# Side-chain edits in a minibinder for ferrous iron transport protein A

A histidine supplies the only aromatic ring at this site on ferrous iron transport protein A from *Candidatus* Methanomassiliicoccus intestinalis. It sits on a helix next to a short stretch of sheet, and the design facing it is an 86-residue minibinder. None of these binders has been made or assayed, so all structures and binding effects are computed predictions.

Target sequence: MGDTMLLSMAESGENVEIKRISGKDETRRHLAGMGFIEGQRVTVISELAGGLILEIRGARIAIDRGMANRIVCE

Starting binder: NKLRKEIREFIEELKKLGVSDEFIKKVVELLKKLPEKKAKEFMELVREFLKLSKDGKYYAKLIWPKSEDGKGPYRFAIVLKPPEKQ

This is the structural model for those sequences.
Amino acid sequence: MGDTMLLSMAESGENVEIKRISGKDETRRHLAGMGFIEGQRVTVISELAGGLILEIRGARIAIDRGMANRIVCE
Amino acid sequence: NKLRKEIREFIEELKKLGVSDEFIKKVVELLKKLPEKKAKEFMELVREFLKLSKDGKYYAKLIWPKSEDGKGPYRFAIVLKPPEKQ
């Protein structure tokens, strides 16, 4: 099964594994610094129109949907 | 107007929750630059994020990457961390 998806497509309660971050800009650097690196597992706590609330490495992070669209996971 | 009142009420909520003045200043700067729909979506996201963060003290960091072409995209992240011990 080809099960990759964008993080913005994940539903509340899902636990996903980061595969990569798209693009080569400052947004990628910030996301990597927050722990969005290949192999890292992330749990989606809530999804709202403005973005997602996540749990990663025991920390809570809110990101907008534009940033979530940069994150490929499975 | 109604948006300006909503923003004032939102800032008062942040102050009552003990959010740092530094974070509030950055939030105000961002809200001034967002279209009305995006500003409302941002405020709703922050309210939910802080509601879910019920455990003790914390600090919040707003990350707003600058655009490479000189225009600011509406991309941001908010990280909530436990307060640093002194």
């Amino acid at each position: 099964m080809g099960d990759t998806m964008l993080l913005s497509m994940a539903e509340s309660g899902e636990n996903v594994e980061i595969k990569r971050i798209s693009g080569k800009d400052e947004t990628r650097r910030h996301l990597a610094g927050m722990g969005f690196i290949e192999g890292q597992r992330v749990t989606v706590i809530s999804e709202l129109a403005g973005g997602l609330i996540l749990e990663i490495r025991g920390a809570r992070i809110a990101i907008d949907r534009g940033m979530a669209n940069r994150i490929v996971c499975e | 107007n109604k948006l300006r009142k909503e923003i004032r009420e939102f800032i008062e909520e942040l102050k009552k929750l003990g959010v740092s003045d530094e974070f509030i200043k950055k939030v105000v700067e961002l809200l001034k630059k967002l279209p009305e729909k995006k500003a409302k979506e941002f405020m709703e996201l922050v309210r939910e994020f802080l509601k879910l963060s019920k455990d003790g003290k914390y600090y919040a960091k707003l990350i707003w990457p600058k655009s490479e072409d000189g225009k600011g995209p509406y991309r941001f992240a908010i990280v909530l961390k436990p307060p640093e011990k002194q």

In the starting model, the binder's second strand pairs with the target from Arg60 to Asp64. Its third helix covers the target's Ile53, and its first strand reaches the histidine, His30. Every edit is to the binder, and each variant is compared with the parent, the best design up to that point.

## The third helix and the paired strand

Variant 1 combines glutamate 41 to valine, glutamate 48 to tyrosine, arginine 75 to lysine and isoleucine 78 to methionine, and it is far less likely to bind, by the model. In the parent, the glutamates touch the target's Ala49, Leu48 and Ile53, Arg75 forms a salt bridge to target Asp25, and Ile78 pairs with target Ala62. The variant cannot be placed reliably, so no single edit can be blamed.

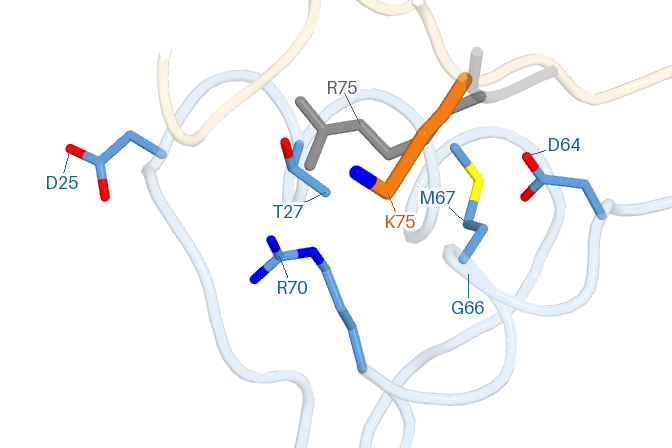
Arginine 75 to lysine near target Asp25, Thr27 and Asp64, with the old side chain gray, the new one orange and target residues blue. Dashes in these pictures mark polar contacts in a single prediction; only those that persist from model to model count as bonds in the text.

Variant 2, with serine 53 to isoleucine, isoleucine 63 to glutamate, lysine 66 to arginine and leucine 80 to valine, is a poorer predicted binder. Glu63 keeps the contact with target Met34 and adds a backbone hydrogen bond to Ala62, but leaves His30. Positions 53 and 66 had little contact to lose. Backbone bonds from binder residues 76 and 80 disappear, suggesting looser strand pairing.

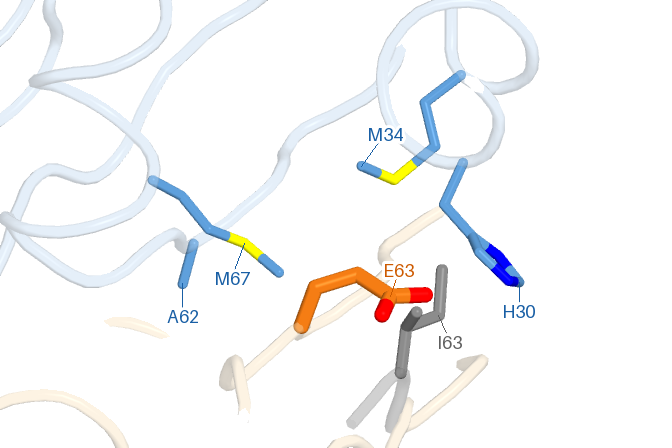
Isoleucine 63 to glutamate beside target His30, Met34 and Ala62.

In variant 3, leucine 45 to glutamine, leucine 52 to lysine, phenylalanine 76 to asparagine and isoleucine 78 to phenylalanine bring a large predicted loss. Both leucines had rested against target Ile53, while residues 76 and 78 had paired with the target strand. No dependable arrangement emerges, perhaps because both parts of the interface are disturbed together.

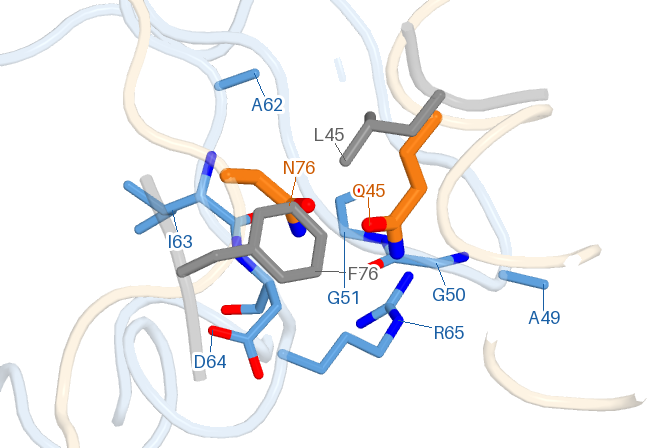
Leucine 45 to glutamine and phenylalanine 76 to asparagine, overlaid on the parent's pose near target Gly51, Ala62 and Asp64.

Glutamate 41 to valine with phenylalanine 49 to isoleucine, variant 4, is expected to reduce affinity. Val41 shifts from target Ala49 to Gly50. Ile49 retains target Ile53, Arg60 and Ala62 but misses Ile61, and the binder's Leu45 loses Ile53. The smaller side chain may fill this patch less well than the ring.

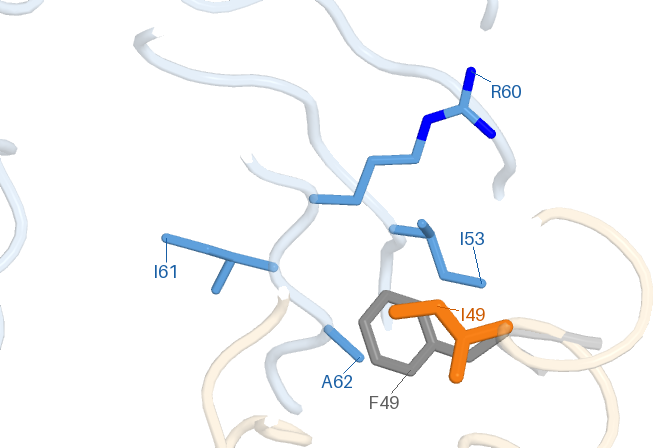
Phenylalanine 49 to isoleucine against target Ile53, Arg60, Ile61 and Ala62.

Proline 82 to aspartate leaves predicted binding essentially unchanged in variant 5. Neither residue makes lasting contact with the target from this loop beyond the strand, and the parent is retained.

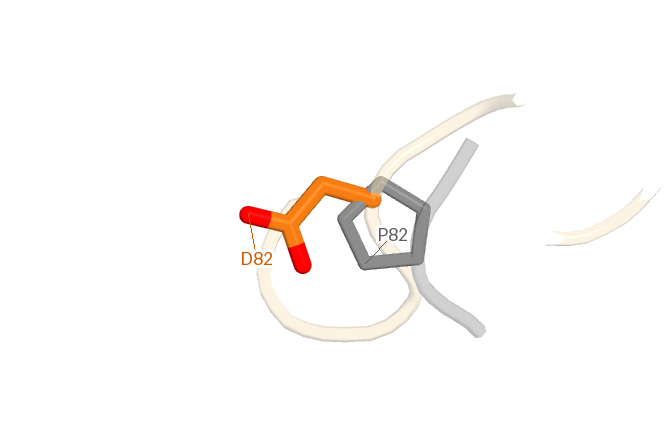
Proline 82 to aspartate, with no target residue near enough to show.

## The methionine patch and its surroundings

Alanine 77 to lysine makes variant 6 less likely to bind, by the model. Ala77 nestles against the target's Met34 and Met67, whereas Lys77 holds neither. The binder shifts, and its Arg75 loses the bonds to target Asp25 and Thr27. A long, charged side chain probably fits poorly against the methionines.

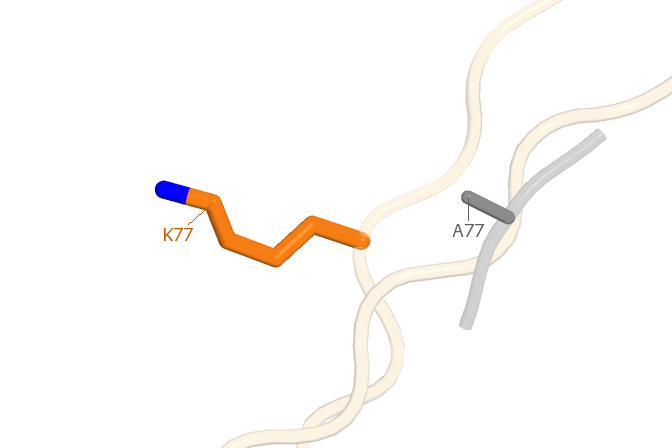
Alanine 77 to lysine, with the parent overlaid on the new pose and no target residue in range.

Variant 7 carries glutamate 44 to isoleucine, leucine 45 to glycine, arginine 75 to alanine and alanine 77 to aspartate, and is a much poorer predicted binder. Glu44 only grazed target Leu48, but the other edits remove interface side chains and put a charge where Ala77 met the methionines. The model finds no convincing complex, leaving their separate effects unknown.

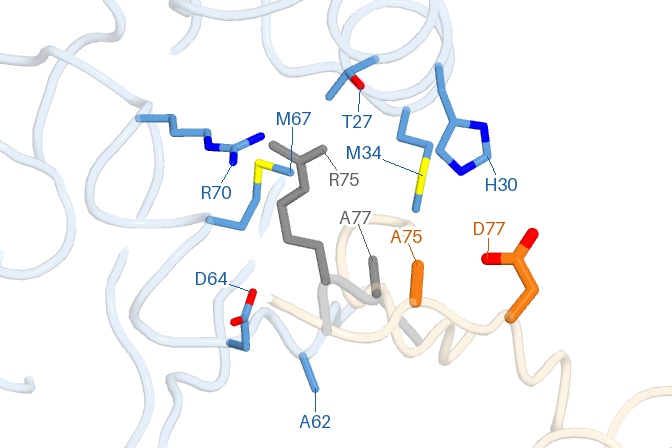
Arginine 75 to alanine and alanine 77 to aspartate near target Thr27, Met34, Asp64 and Met67.

For variant 8, leucine 45 to lysine, lysine 66 to arginine, glutamate 68 to isoleucine and phenylalanine 76 to tyrosine are expected to reduce affinity sharply. Its placement is too uncertain to read contacts from. Removing Glu68 from beside target Asp25 should ease repulsion, but a charge replaces Leu45, which covered the target's nonpolar Gly51, Ile53 and Ala62. That edit is a plausible, unproven cause.

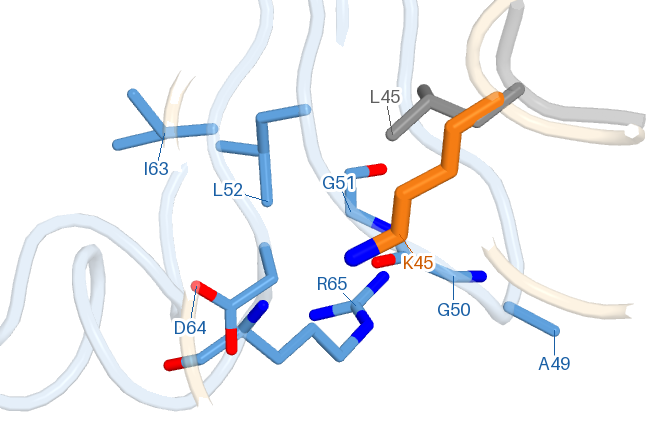
Leucine 45 to lysine, overlaid on the parent's pose near target Ala49, Gly50 and Gly51.

Serine 53 to arginine and alanine 77 to threonine give a predicted gain, and variant 9 becomes the parent. Thr77 keeps target Met34, reaches target Ile63 and forms a hydrogen bond to His30. Its methyl and hydroxyl groups seem suited to a nonpolar patch with a polar rim. Arg53 makes no persistent contact, and the binder's Leu52 loses its bond to target Arg60. Threonine is the likelier contributor, although it is not tested alone.

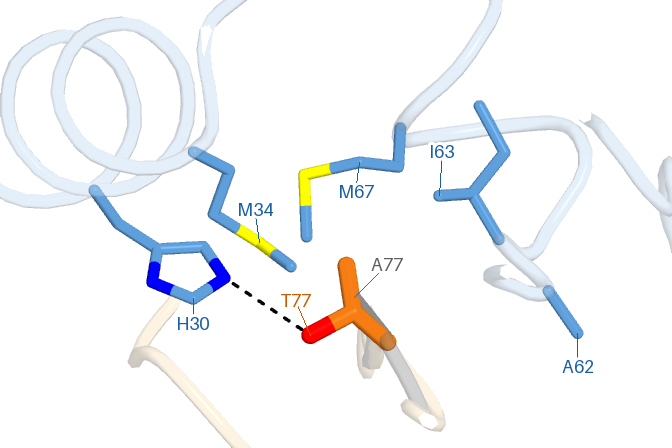
Alanine 77 to threonine among target His30, Met34, Ile63 and Met67.

Phenylalanine 49 to lysine, variant 10, produces a large predicted loss. The ring had spanned target Ile53 and Arg60 through Ala62, and with lysine there the binder has no reliable placement. This single edit suggests that the patch needs broad, nonpolar cover.

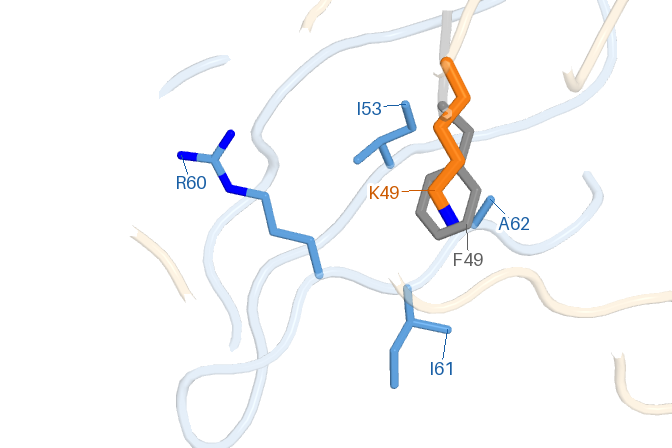
Phenylalanine 49 to lysine facing target Ile53, Arg60, Ile61 and Ala62.

With proline 65 to methionine, variant 11 is a better predicted binder and is carried forward. The parent's proline touches target His30 and Met67, and methionine keeps both while adding Thr27. Its longer, flexible side chain probably follows the helix surface more closely.

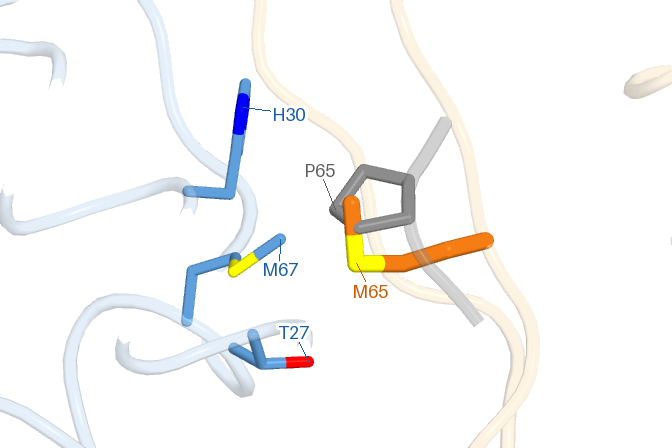
Proline 65 to methionine against target Thr27, His30 and Met67.

## Along the strand and the helix rim

Phenylalanine 76 to tyrosine has no clear effect on predicted affinity in variant 12. The contacts with target Asp64 persist, and the new hydroxyl bonds to the backbone of target Gly50. That bond may merely replace one to water, and the edit is not kept.

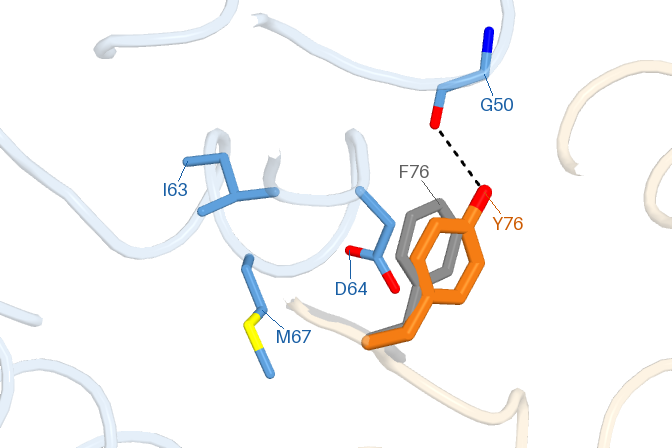
Phenylalanine 76 to tyrosine near target Gly50 and Asp64.

Variant 13, glutamate 41 to serine, is about as likely to bind as the parent, by the model. Both residues touch target Ala49, so this position seems to need neither length nor charge. Glu41 stays.

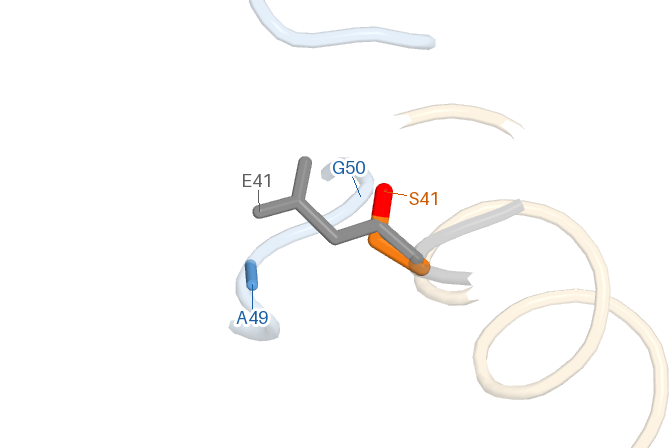
Glutamate 41 to serine beside target Ala49 and Gly50.

Isoleucine 78 to tryptophan is expected to reduce affinity greatly in variant 14. The backbone bond to target Ala62 survives, but side-chain contact with it is lost. The binder's Met65 also leaves target Thr27, His30 and Met67, while its Trp64 moves against Glu26 and Thr27. The bulky ring appears to disturb the fit well beyond its own position.

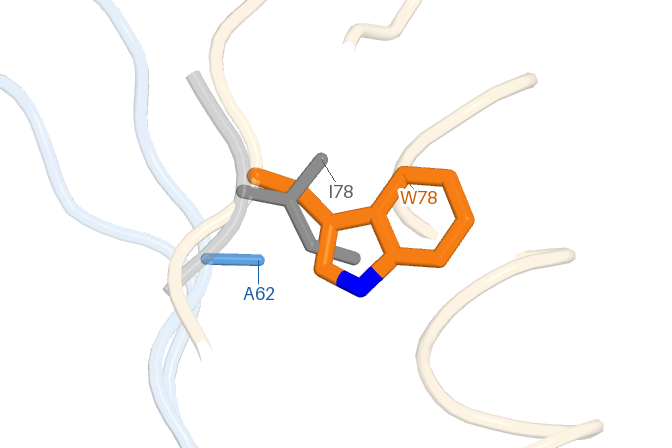
Isoleucine 78 to tryptophan opposite target Ala62.

Leucine 52 to asparagine, variant 15, yields neither a predicted gain nor a loss and is not adopted. Leu52 by now only brushes target Ile53 and Arg60, and Asn52 holds neither. New contacts from the binder's Glu48 and Phe49 to those residues may offset the loss of Leu45's contact with target Ala62.

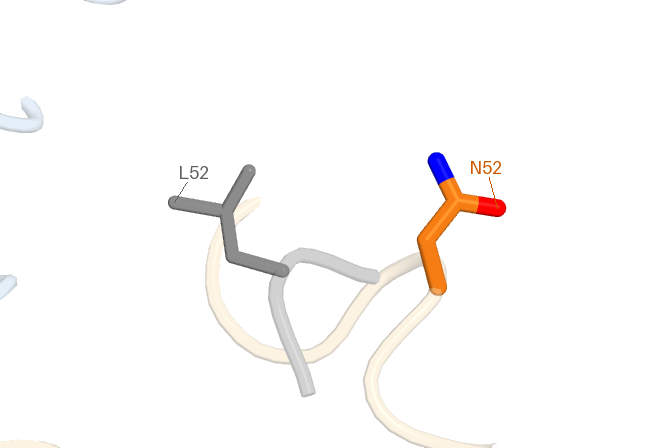
Leucine 52 to asparagine, with the parent overlaid on the new pose and no target residue in range.

Isoleucine 78 to tyrosine makes variant 16 a far poorer predicted binder. Tyr78 keeps both kinds of contact with target Ala62, but the binder's Phe76 loses a backbone bond to target Asp64 and Thr77 loses target Met67. As with tryptophan, a ring here seems to unsettle neighboring contacts.

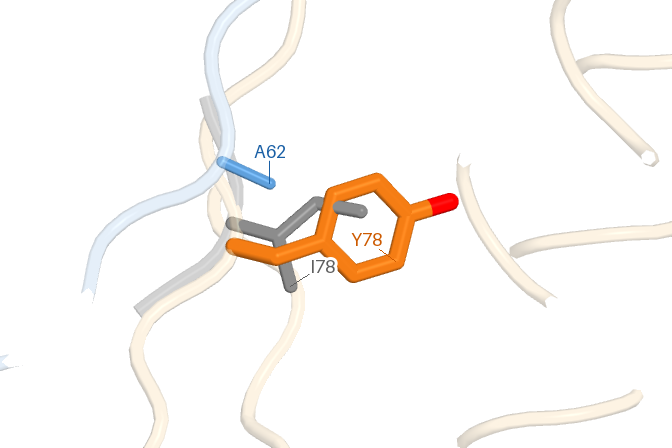
Isoleucine 78 to tyrosine opposite target Ala62.

## The loop and the flanking strands

Variant 17 joins glutamate 68 to aspartate, glycine 70 to aspartate, arginine 75 to aspartate and phenylalanine 76 to tyrosine. It is expected to enhance affinity and becomes the parent. Glu68 sat near the like-charged target Asp25, whereas Asp68 lies against target Gly23, Lys24 and Arg70, with hydrogen bonds to Thr27 and the Lys24 backbone.

Asp70 has no stable contact, and Tyr76, neutral when tried alone, keeps its hold on target Asp64. Asp75 trades a salt bridge with Asp64 for a like-charge pairing, so its contacts do not explain the gain. A better fit of the acidic loop to the basic target residues may outweigh that cost.

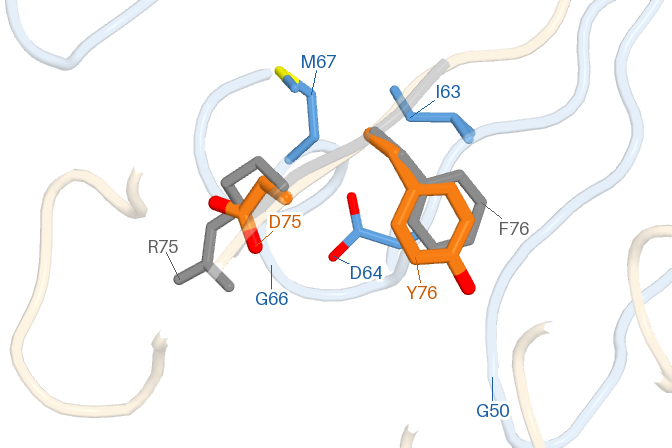
Phenylalanine 76 to tyrosine and arginine 75 to aspartate near target Asp64, Gly66 and Met67.

Lysine 5 to arginine with isoleucine 63 to threonine leaves variant 18 level with the parent in predicted binding, and neither edit is kept. Position 5 lies off the interface, and threonine, branched like isoleucine, preserves the contact with target His30.

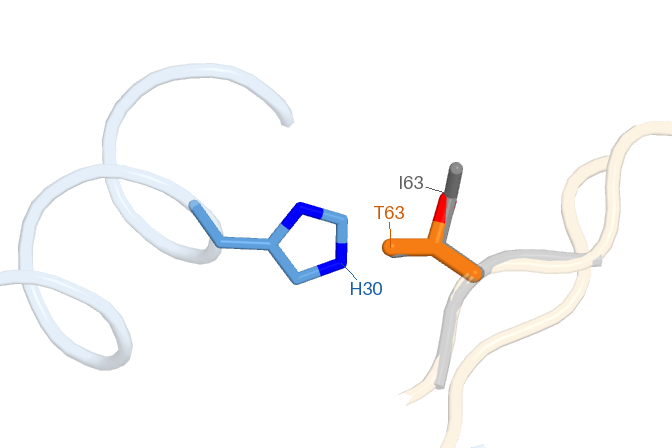
Isoleucine 63 to threonine beside target His30.

In variant 19, phenylalanine 49 to isoleucine, aspartate 68 to serine, valine 79 to isoleucine and leucine 80 to serine give a large predicted loss. Ile49 and Ser80 keep their predecessors' partners, but the binder's Leu45 loses target Ile53 and Ala62. Ser68 bonds to target Arg70 in place of Thr27 and Lys24, and Ile79 moves from target Ile61 to Met34. The cost may be spread over several edits.

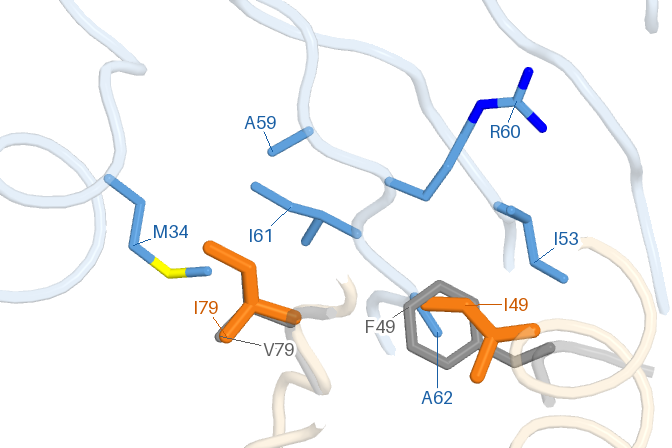
Phenylalanine 49 to isoleucine and valine 79 to isoleucine near target Met34, Ile53 and Ile61.

## What the target favors

The best design is variant 17, a far better predicted binder than the start, with a confidently modelled interface. Its new residues are Arg53, Met65, Asp68, Asp70, Asp75, Tyr76 and Thr77.

Final binder: NKLRKEIREFIEELKKLGVSDEFIKKVVELLKKLPEKKAKEFMELVREFLKLRKDGKYYAKLIWMKSDDDKGPYDYTIVLKPPEKQ

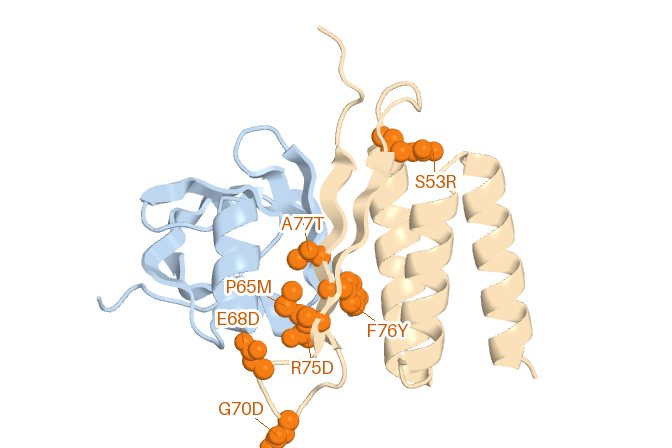
The final complex, with the target pale blue, the binder pale orange and side chains that differ from the start as orange spheres.

The predictions favor backbone pairing from binder residues 76, 78 and 80 to target Asp64, Ala62 and Arg60, alongside nonpolar cover of target Ile53 and Ala62. Phe49 provides that cover with Leu45, although the evidence for leucine comes only from combined edits. Against the target helices, the model prefers methionine at binder position 65 and a compact residue at 77, probably threonine for its bond to His30. An acidic loop also appears suitable, with Asp68 bonding to target Thr27 and Asp69 forming a salt bridge to target Arg70.

Binder positions 41, 52 and 82 tolerate small polar residues, and 76 accepts phenylalanine or tyrosine. The predictions argue against lysine at 49 or 77, aromatic rings at 78 and, less firmly, isoleucine at 49.